# Substitutions in a minibinder against an Aspergillus aegerolysin type hemolysin

The target was an aegerolysin type hemolysin from Aspergillus.

Target sequence: MAERAEAQWVHIRVVNSLSFDTLSVRNTWLGWGKFHKEGNKSAEIPVSDINALRAPPGGSFNVFACGRAHSPSGTEGSFDVYNGDVRVAYIYWDCPWGSKRNQFRVERIVDDYWVETGYWNQSGGAIGSVTVEIGRRDRAIRSSL

Starting binder: VNPERDRQAFESAAEFMAAALAEARREGAEQGRSELSGEAMRQLAEAERGFMKEFPEYRRRRAEHEARRAQ

Modelled complex:
């Protein structure tokens, strides 16, 4: 019973496909559940640890969240991804207990960027591991030469 | 204020408790018992109390989050 609520989980891997800039996290919100260390749902970490995550150019960072063992809530939360002072993306998840429908939403905030979201399980279990890749859109490139 | 999210939270809690009850009954039947164990009943009561305690706090956290996003 207790461990069943931790069966509602998400792993978000944010991949930084920018050539020169570091992606960072701000404004992390946890509605339901807990953040935890990789591979250890018993090792809860605070929102401030999530807000400290960085992905250098070509790198990545990972967010792990799950439901609390004795709570019927699953996990719900969000965070913003920044390049410097520019908010480039918003990531939201909801993996409710008992519902067969999960939610995973990625909003690209600024037109200069592209955001690609990998597979995630929409129902019948945990959201699973989701890759969100962020890069720079090609500006209007003219091949005048 | 989001009545749909409040409803979803209560529905999830009800489903969790119903599933936990059903599992406890199956475990008892597999062991030849016709009633729930004291441990299963304590876990159900703890889950219900936990939800009733958490839900007002969740509503507050959500309202604060939505206010911050509107800035």
């Amino acid at each position: 019973m207790a461990e069943r609520a931790e069966a509602q989980w998400v792993h978000i891997r944010v991949v930084n496909s920018l050539s020169f800039d570091t992606l960072s996290v701000r404004n992390t919100w946890l509605g339901w559940g807990k953040f935890h260390k990789e591979g250890n749902k018993s090792a809860e970490i605070p929102v401030s640890d999530i807000n400290a995550l960085r992905a250098p150019p070509g790198g990545s960072f990972n967010v792990f969240a799950c439901g609390r063992a004795h709570s019927p809530s699953g996990t719900e939360g969000s965070f913003d991804v920044y390049n410097g002072d520019v908010r480039v993306a918003y990531i939201y998840w909801d993996c409710p207990w008992g519902s067969k429908r999960n939610q995973f939403r990625v909003e690209r905030i600024v037109d200069d960027y592209w955001v690609e979201t990998g597979y995630w399980n929409q129902s019948g279990g945990a959201i699973g591991s989701v890759t969100v890749e962020i890069g720079r859109r090609d500006r209007a490139i003219r091949s005048s030469l | 204020v989001n009545p749909e999210r409040d409803r979803q939270a209560f529905e999830s809690a009800a489903e969790f408790m119903a599933a936990a009850l059903a599992e406890a009954r199956r475990e008892g039947a597999e062991q030849g018992r016709s009633e729930l164990s004291g441990e299963a009943m304590r876990q159900l009561a703890e889950a219900e109390r936990g939800f009733m305690k958490e839900f007002p706090e969740y509503r507050r956290r959500r309202a604060e989050h939505e206010a911050r996003r509107a800035q």

All structures and effects were derived by comparing computed models, and none was measured.

## 1. Positions 16, 23 and 58

With binder substitutions Phe16 to Leu, Glu23 to Tyr and Tyr58 to Phe in place, predicted binding was far worse. No reliable complex emerged. Originally, Phe16 had rested against target Ser71, Pro72 and Trp97, Glu23 had paired with target Arg4, and Tyr58 had hydrogen-bonded to target Glu76. Any of these losses could have mattered, and the start remained the baseline.

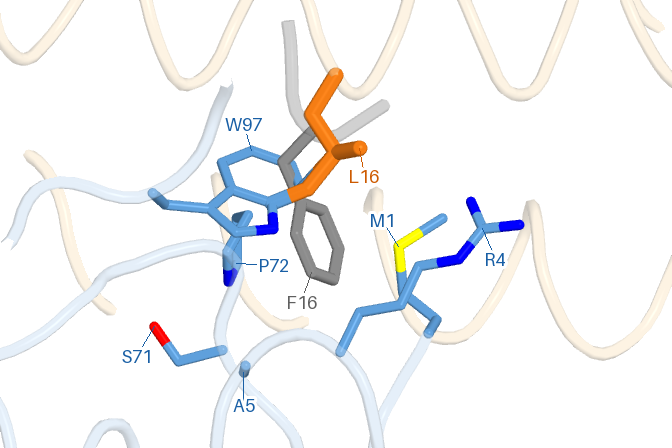
Phe16 to Leu, with the old side chain gray, the new one orange and target residues, including Pro72 and Trp97, blue. In every panel, a dashed line is a polar contact in that particular model; the text counts only contacts that most of the models share.

## 2. Positions 5 and 16

Given Arg5 to Lys and Phe16 to Tyr, the binder's hold was predicted to tighten. In helix 1, Lys5 kept the links to target Glu76 and Tyr92 and added a salt bridge to target Asp94. Tyr16 preserved aromatic packing against target Pro72 and Trp97. Both entered the baseline, their contributions unresolved.

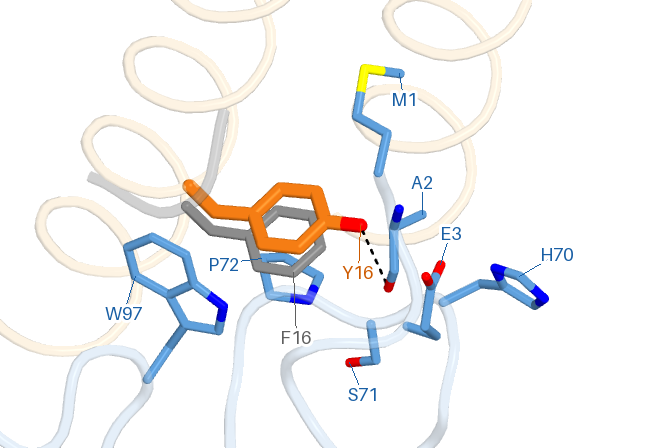
Phe16 to Tyr beside target Ala2, Pro72 and Trp97.

## 3. Positions 15 and 16

Glu15 to Pro with Tyr16 to Ala gave a much poorer predicted binder. Its placement was uncertain. Proline cannot reproduce the salt bridge to target Lys100 and tends to break helices, while alanine lacks the ring that had covered target Pro72 and Trp97.

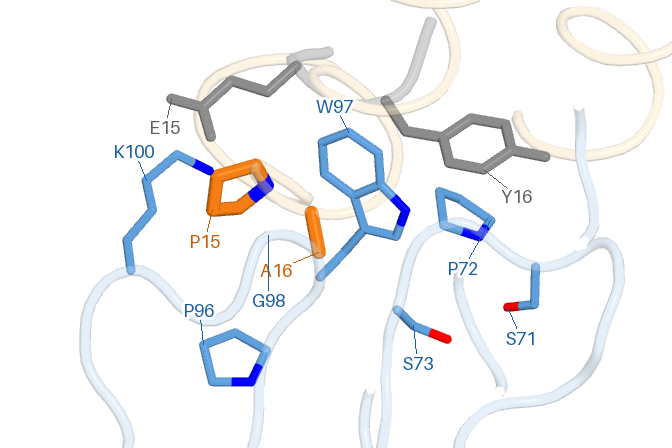
Tyr16 to Ala and Glu15 to Pro, laid onto the earlier pose near target Trp97 and Lys100.

## 4. Positions 12 and 55

With Ser12 to Ala and Phe55 to Ala, the mutant was expected to bind far worse. Both positions only grazed the target, before and after. Elsewhere, binder Lys5, Ala13 and Glu15 lost contacts with target Tyr92, Pro72 and Lys100 respectively, suggesting that helix 1 had shifted.

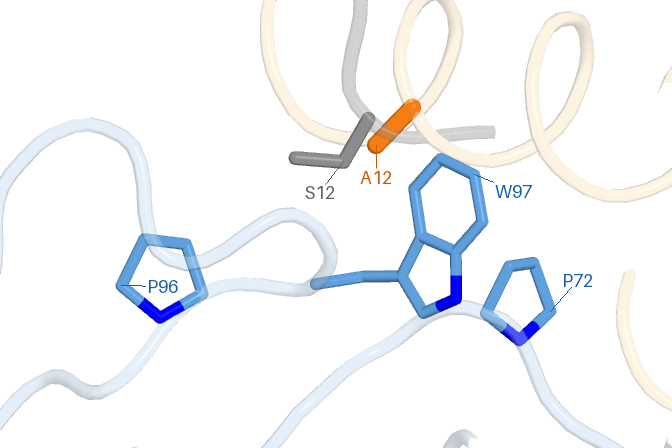
Ser12 to Ala beside target Pro72, Pro96 and Trp97.

## 5. Position 47

Once Ala47 to Ile was present, the modelled hold tightened. This helix 2 alanine had made no steady contact, whereas isoleucine reached target Met1, plausibly burying more nonpolar surface. Binder Gln8 also gained packing against target Pro96 and Lys100, and binder Ser12 bonded to the target's Trp97 backbone. The substitution was carried forward.

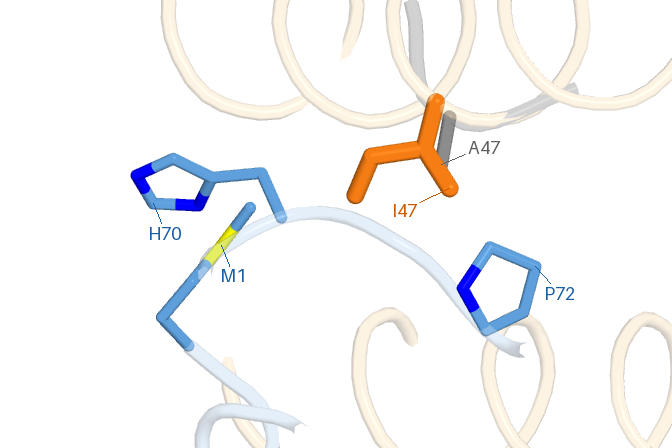
Ala47 to Ile beside target Met1, His70 and Pro72.

## 6. Positions 16 and 47

Tyr16 to Glu with Ile47 to Trp made a far weaker binder in the prediction. No dependable pose was found. Glutamate would put a charge against target Pro72 and Trp97, and tryptophan may have been too bulky beside target Met1.

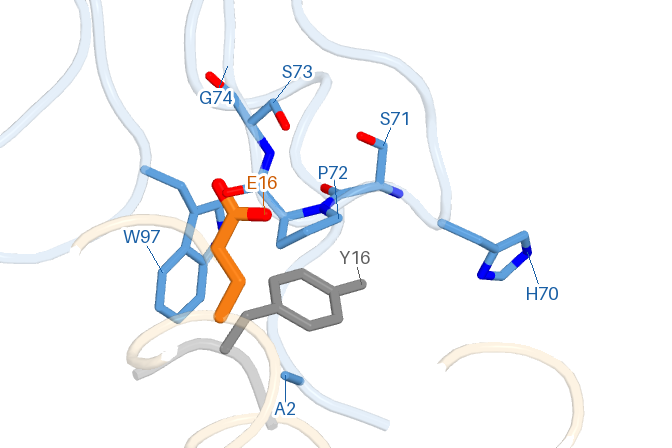
Tyr16 to Glu, overlaid on the earlier pose near target Pro72 and Trp97.

## 7. Positions 15, 27 and 55

With Glu15 to His, Glu27 to Val and Phe55 to Glu in place, computed binding fell sharply. The mutant could not be placed reliably. Histidine probably forfeited the salt bridge to target Lys100, and Glu55 brought charge to a formerly nonpolar site near target Trp32. Binder Glu27 had lacked a steady target partner.

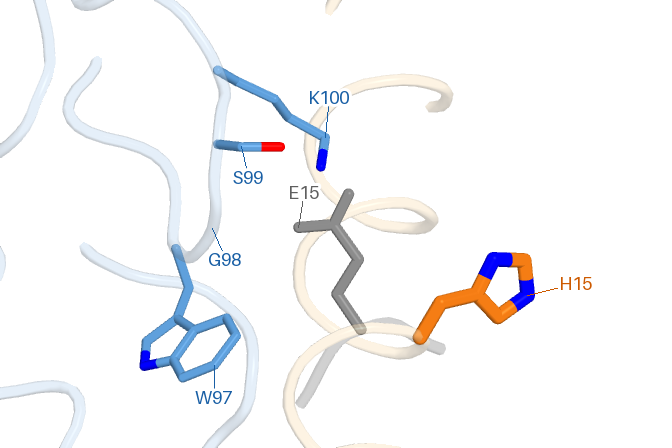
Glu15 to His, overlaid on the earlier pose near target Ser99 and Lys100.

## 8. Position 55

Given Phe55 to Leu, the hold was predicted to loosen. A glancing contact with target Trp32 disappeared, which hardly explained the result. The ring may also have supported the binder's own helices.

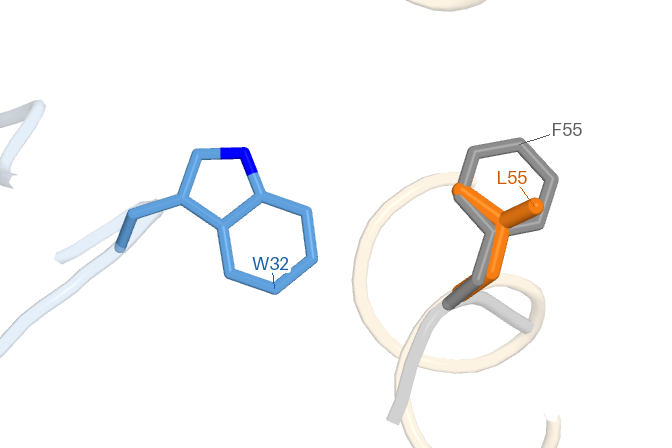
Phe55 to Leu beside target Trp32.

## 9. Position 65

His65 to Ile produced a much worse predicted binder. Late in helix 2, histidine had lain against target Trp29 and hydrogen-bonded to target Ser78. Isoleucine offers neither a flat ring nor a polar group, which may explain why no convincing complex formed.

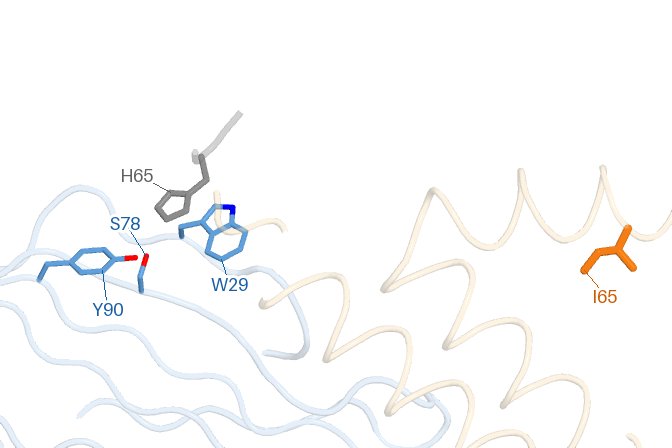
His65 to Ile, overlaid on the earlier pose near target Trp29 and Ser78.

## 10. Positions 15, 62 and 68

With Glu15 to Ala, Arg62 to Met and Arg68 to Met, binding was expected to be worse. Ala15 still touched target Trp97 but lost the hydrogen bonds to target Ser99 and the salt bridge to target Lys100. Met62 retained packing against target Trp29 and Met68 reached target Asn27, leaving position 15 the likeliest, though unproven, cause.

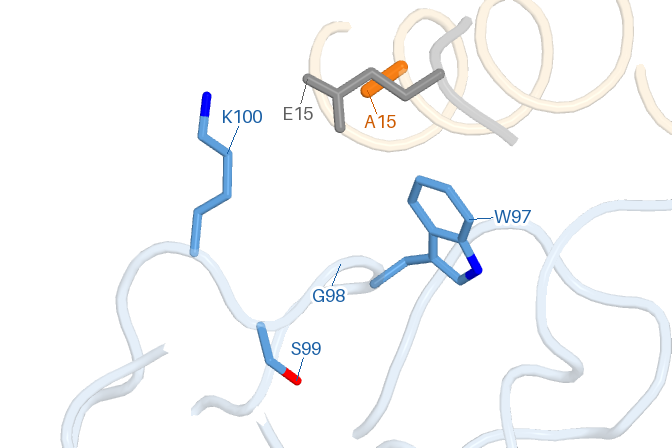
Glu15 to Ala beside target Trp97, Ser99 and Lys100.

## 11. Position 10

When Phe10 to Leu was present, the modelled hold loosened greatly. The pose became uncertain, although Phe10 had made no steady target contact. An effect on the binder's own fold was possible, but the contacts offered no explanation.

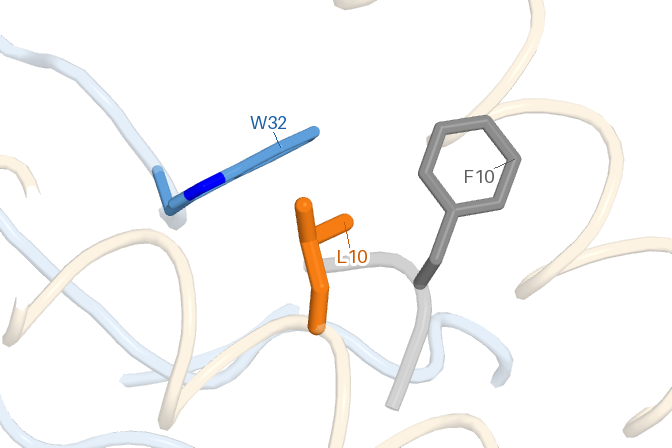
Phe10 to Leu, overlaid on the earlier pose with target Trp32.

## 12. Positions 65, 68 and 69

His65 to Trp, Arg68 to Thr and Arg69 to Leu gave a far poorer computed binder. No trustworthy pose resulted. Tryptophan may not have fitted the histidine site at target Trp29 and Ser78, and leucine could not keep the salt bridge to target Glu107. Arg68 had only brushed target Trp29.

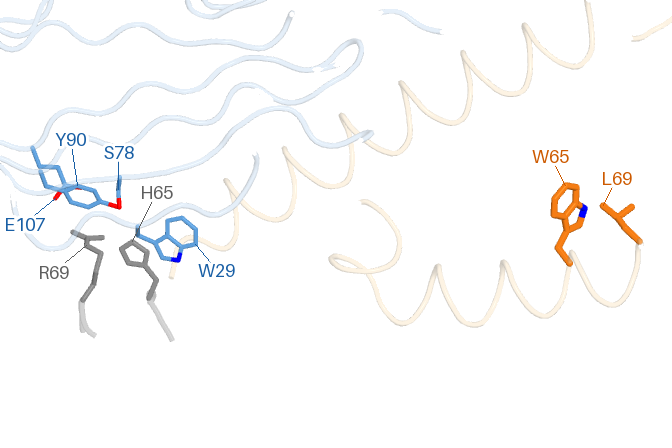
His65 to Trp and Arg69 to Leu, overlaid on the earlier pose near target Trp29 and Glu107.

## 13. Positions 9 and 23

With Ala9 to Ser and Glu23 to Lys in place, predicted binding was worse. Position 9 grazed target Trp32 either way. Lys23 lost the packing against target Met1 and the bond to the target's Ala2 backbone, perhaps because its charged amine cannot accept a hydrogen bond.

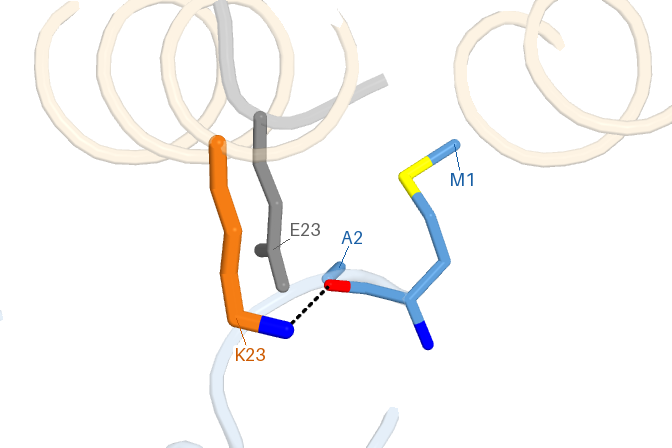
Glu23 to Lys beside target Met1 and Ala2.

## 14. Positions 16, 20 and 47

Given Tyr16 to His, Ala20 to Arg and Ile47 to Arg, the hold was expected to loosen greatly. The model settled on no clear complex. Histidine offered a smaller, more polar ring to target Pro72 and Trp97, and the arginines probably suited the nonpolar surface around target Met1 poorly.

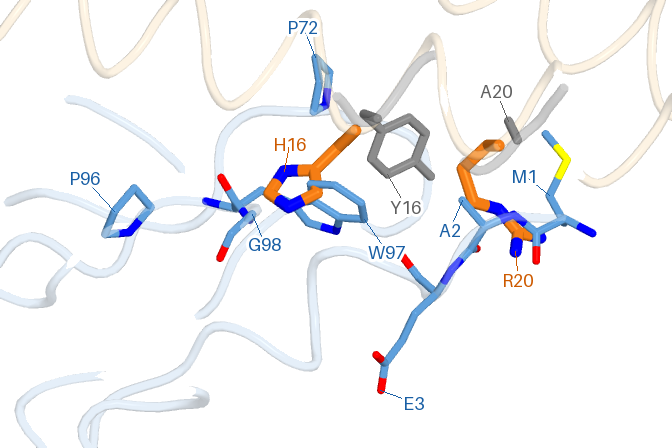
Tyr16 to His and Ala20 to Arg, overlaid on the earlier pose near target Met1, Pro72 and Trp97.

## 15. Positions 20, 36 and 54

Ala20 to Tyr, Leu36 to Pro and Glu54 to Asn yielded a better predicted binder. Unlike alanine, Tyr20 reached target Met1 and Ala2. Loop position 36 still had no steady target contact, and Asn54 touched target Trp32 less than glutamate had. The new ring was the most plausible contributor, but was not isolated. All three joined the baseline.

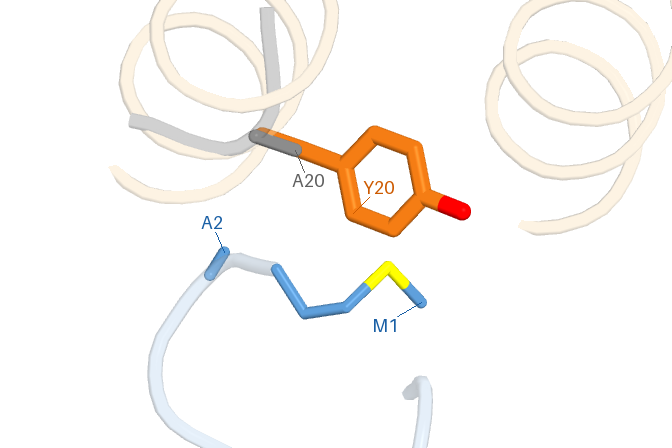
Ala20 to Tyr beside target Met1 and Ala2.

## 16. Position 61

With Arg61 to Pro, modelled binding was far worse. Arginine had bonded to the backbone of target Leu30 and Gly31 and, through its own backbone, to target Trp29. Proline probably disrupted these bonds and bent helix 2, and no reliable pose remained.

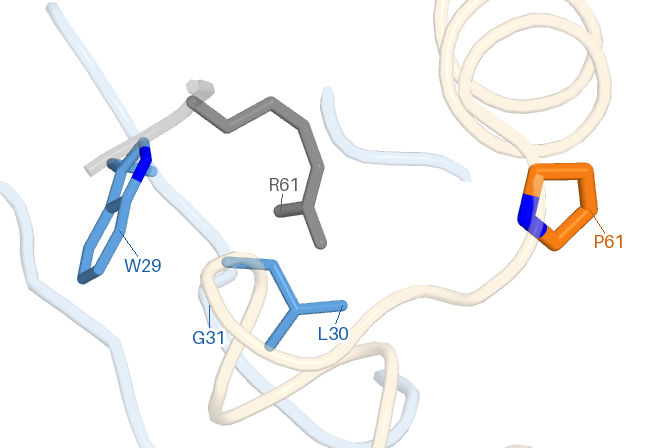
Arg61 to Pro, overlaid on the earlier pose near target Trp29, Leu30 and Gly31.

## 17. Positions 5 and 12

When Lys5 to Arg and Ser12 to Ala were present, the predicted hold loosened sharply. Arg5 exchanged a hydrogen bond to target Gln103 for a salt bridge to target Glu76. Ala12, lacking a hydroxyl, lost the bond to the target's Trp97 backbone. Mutant 4 shared this alanine and also fell sharply, implicating it without isolating it.

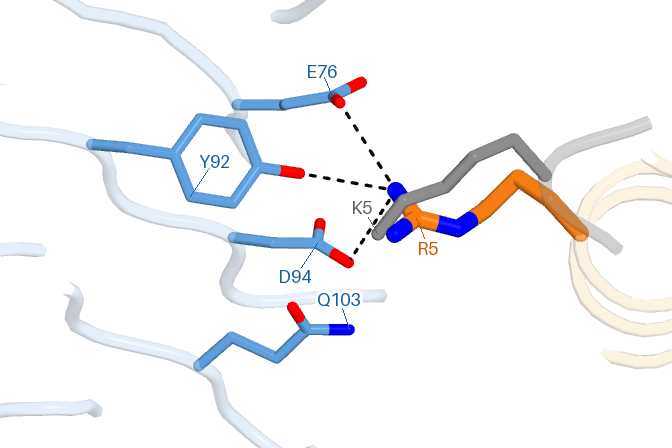
Lys5 to Arg beside target Glu76, Asp94 and Gln103.

## 18. Positions 5, 27 and 55

Lys5 to Arg, Glu27 to Arg and Phe55 to Leu made a worse binder in the prediction. Arg5 kept target Tyr92 and Asp94 but lost target Gln103, and Arg27 gave up a faint contact with target Met1. Leu55 still grazed target Trp32, but had been unfavorable alone in mutant 8 and may have contributed again.

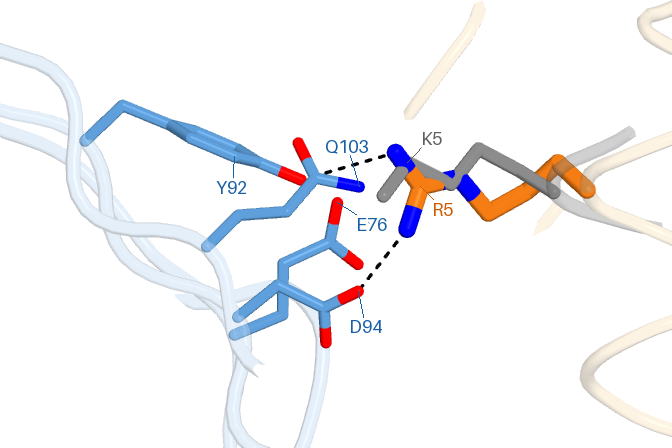
Lys5 to Arg beside target Tyr92, Asp94 and Gln103.

## The resulting design and the target's preferences

Mutant 15 was the best overall and was predicted to bind far better than the start. It carried Arg5 to Lys, Phe16 to Tyr, Ala20 to Tyr, Leu36 to Pro, Ala47 to Ile and Glu54 to Asn.

Final binder: VNPEKDRQAFESAAEYMAAYLAEARREGAEQGRSEPSGEAMRQLAEIERGFMKNFPEYRRRRAEHEARRAQ

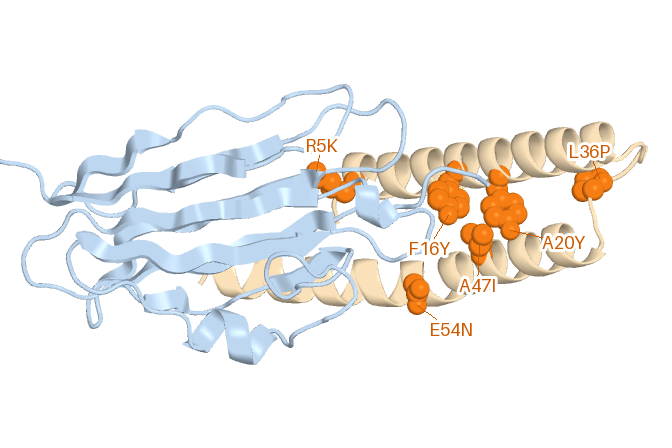
The final complex, with the target pale blue, the binder pale orange and side chains differing from the start as orange spheres.

The predictions favored a nonpolar center: an aromatic ring at binder position 16 against target Pro72 and Trp97, supported by binder Ile47, which finally lay against target His70 and Pro72, and by binder Tyr20 over the target's N-terminus. Around it, they favored polar partners on helix 1: lysine at 5 for target Asp94, serine at 12 for the target's Trp97 backbone, and glutamates at 15 and 23 for target Lys100 and the N-terminal backbone.

On helix 2, the favored design retained Tyr58, Arg61 and His65 along the target strand from Trp29 to Trp32, with Arg69 facing target Glu107. Binder Phe10 and Phe55 were preferred to leucine despite little direct contact. The predictions disfavored helical prolines, replacement of binder His65 and, on the evidence of combined substitutions only, small or charged side chains in the nonpolar center.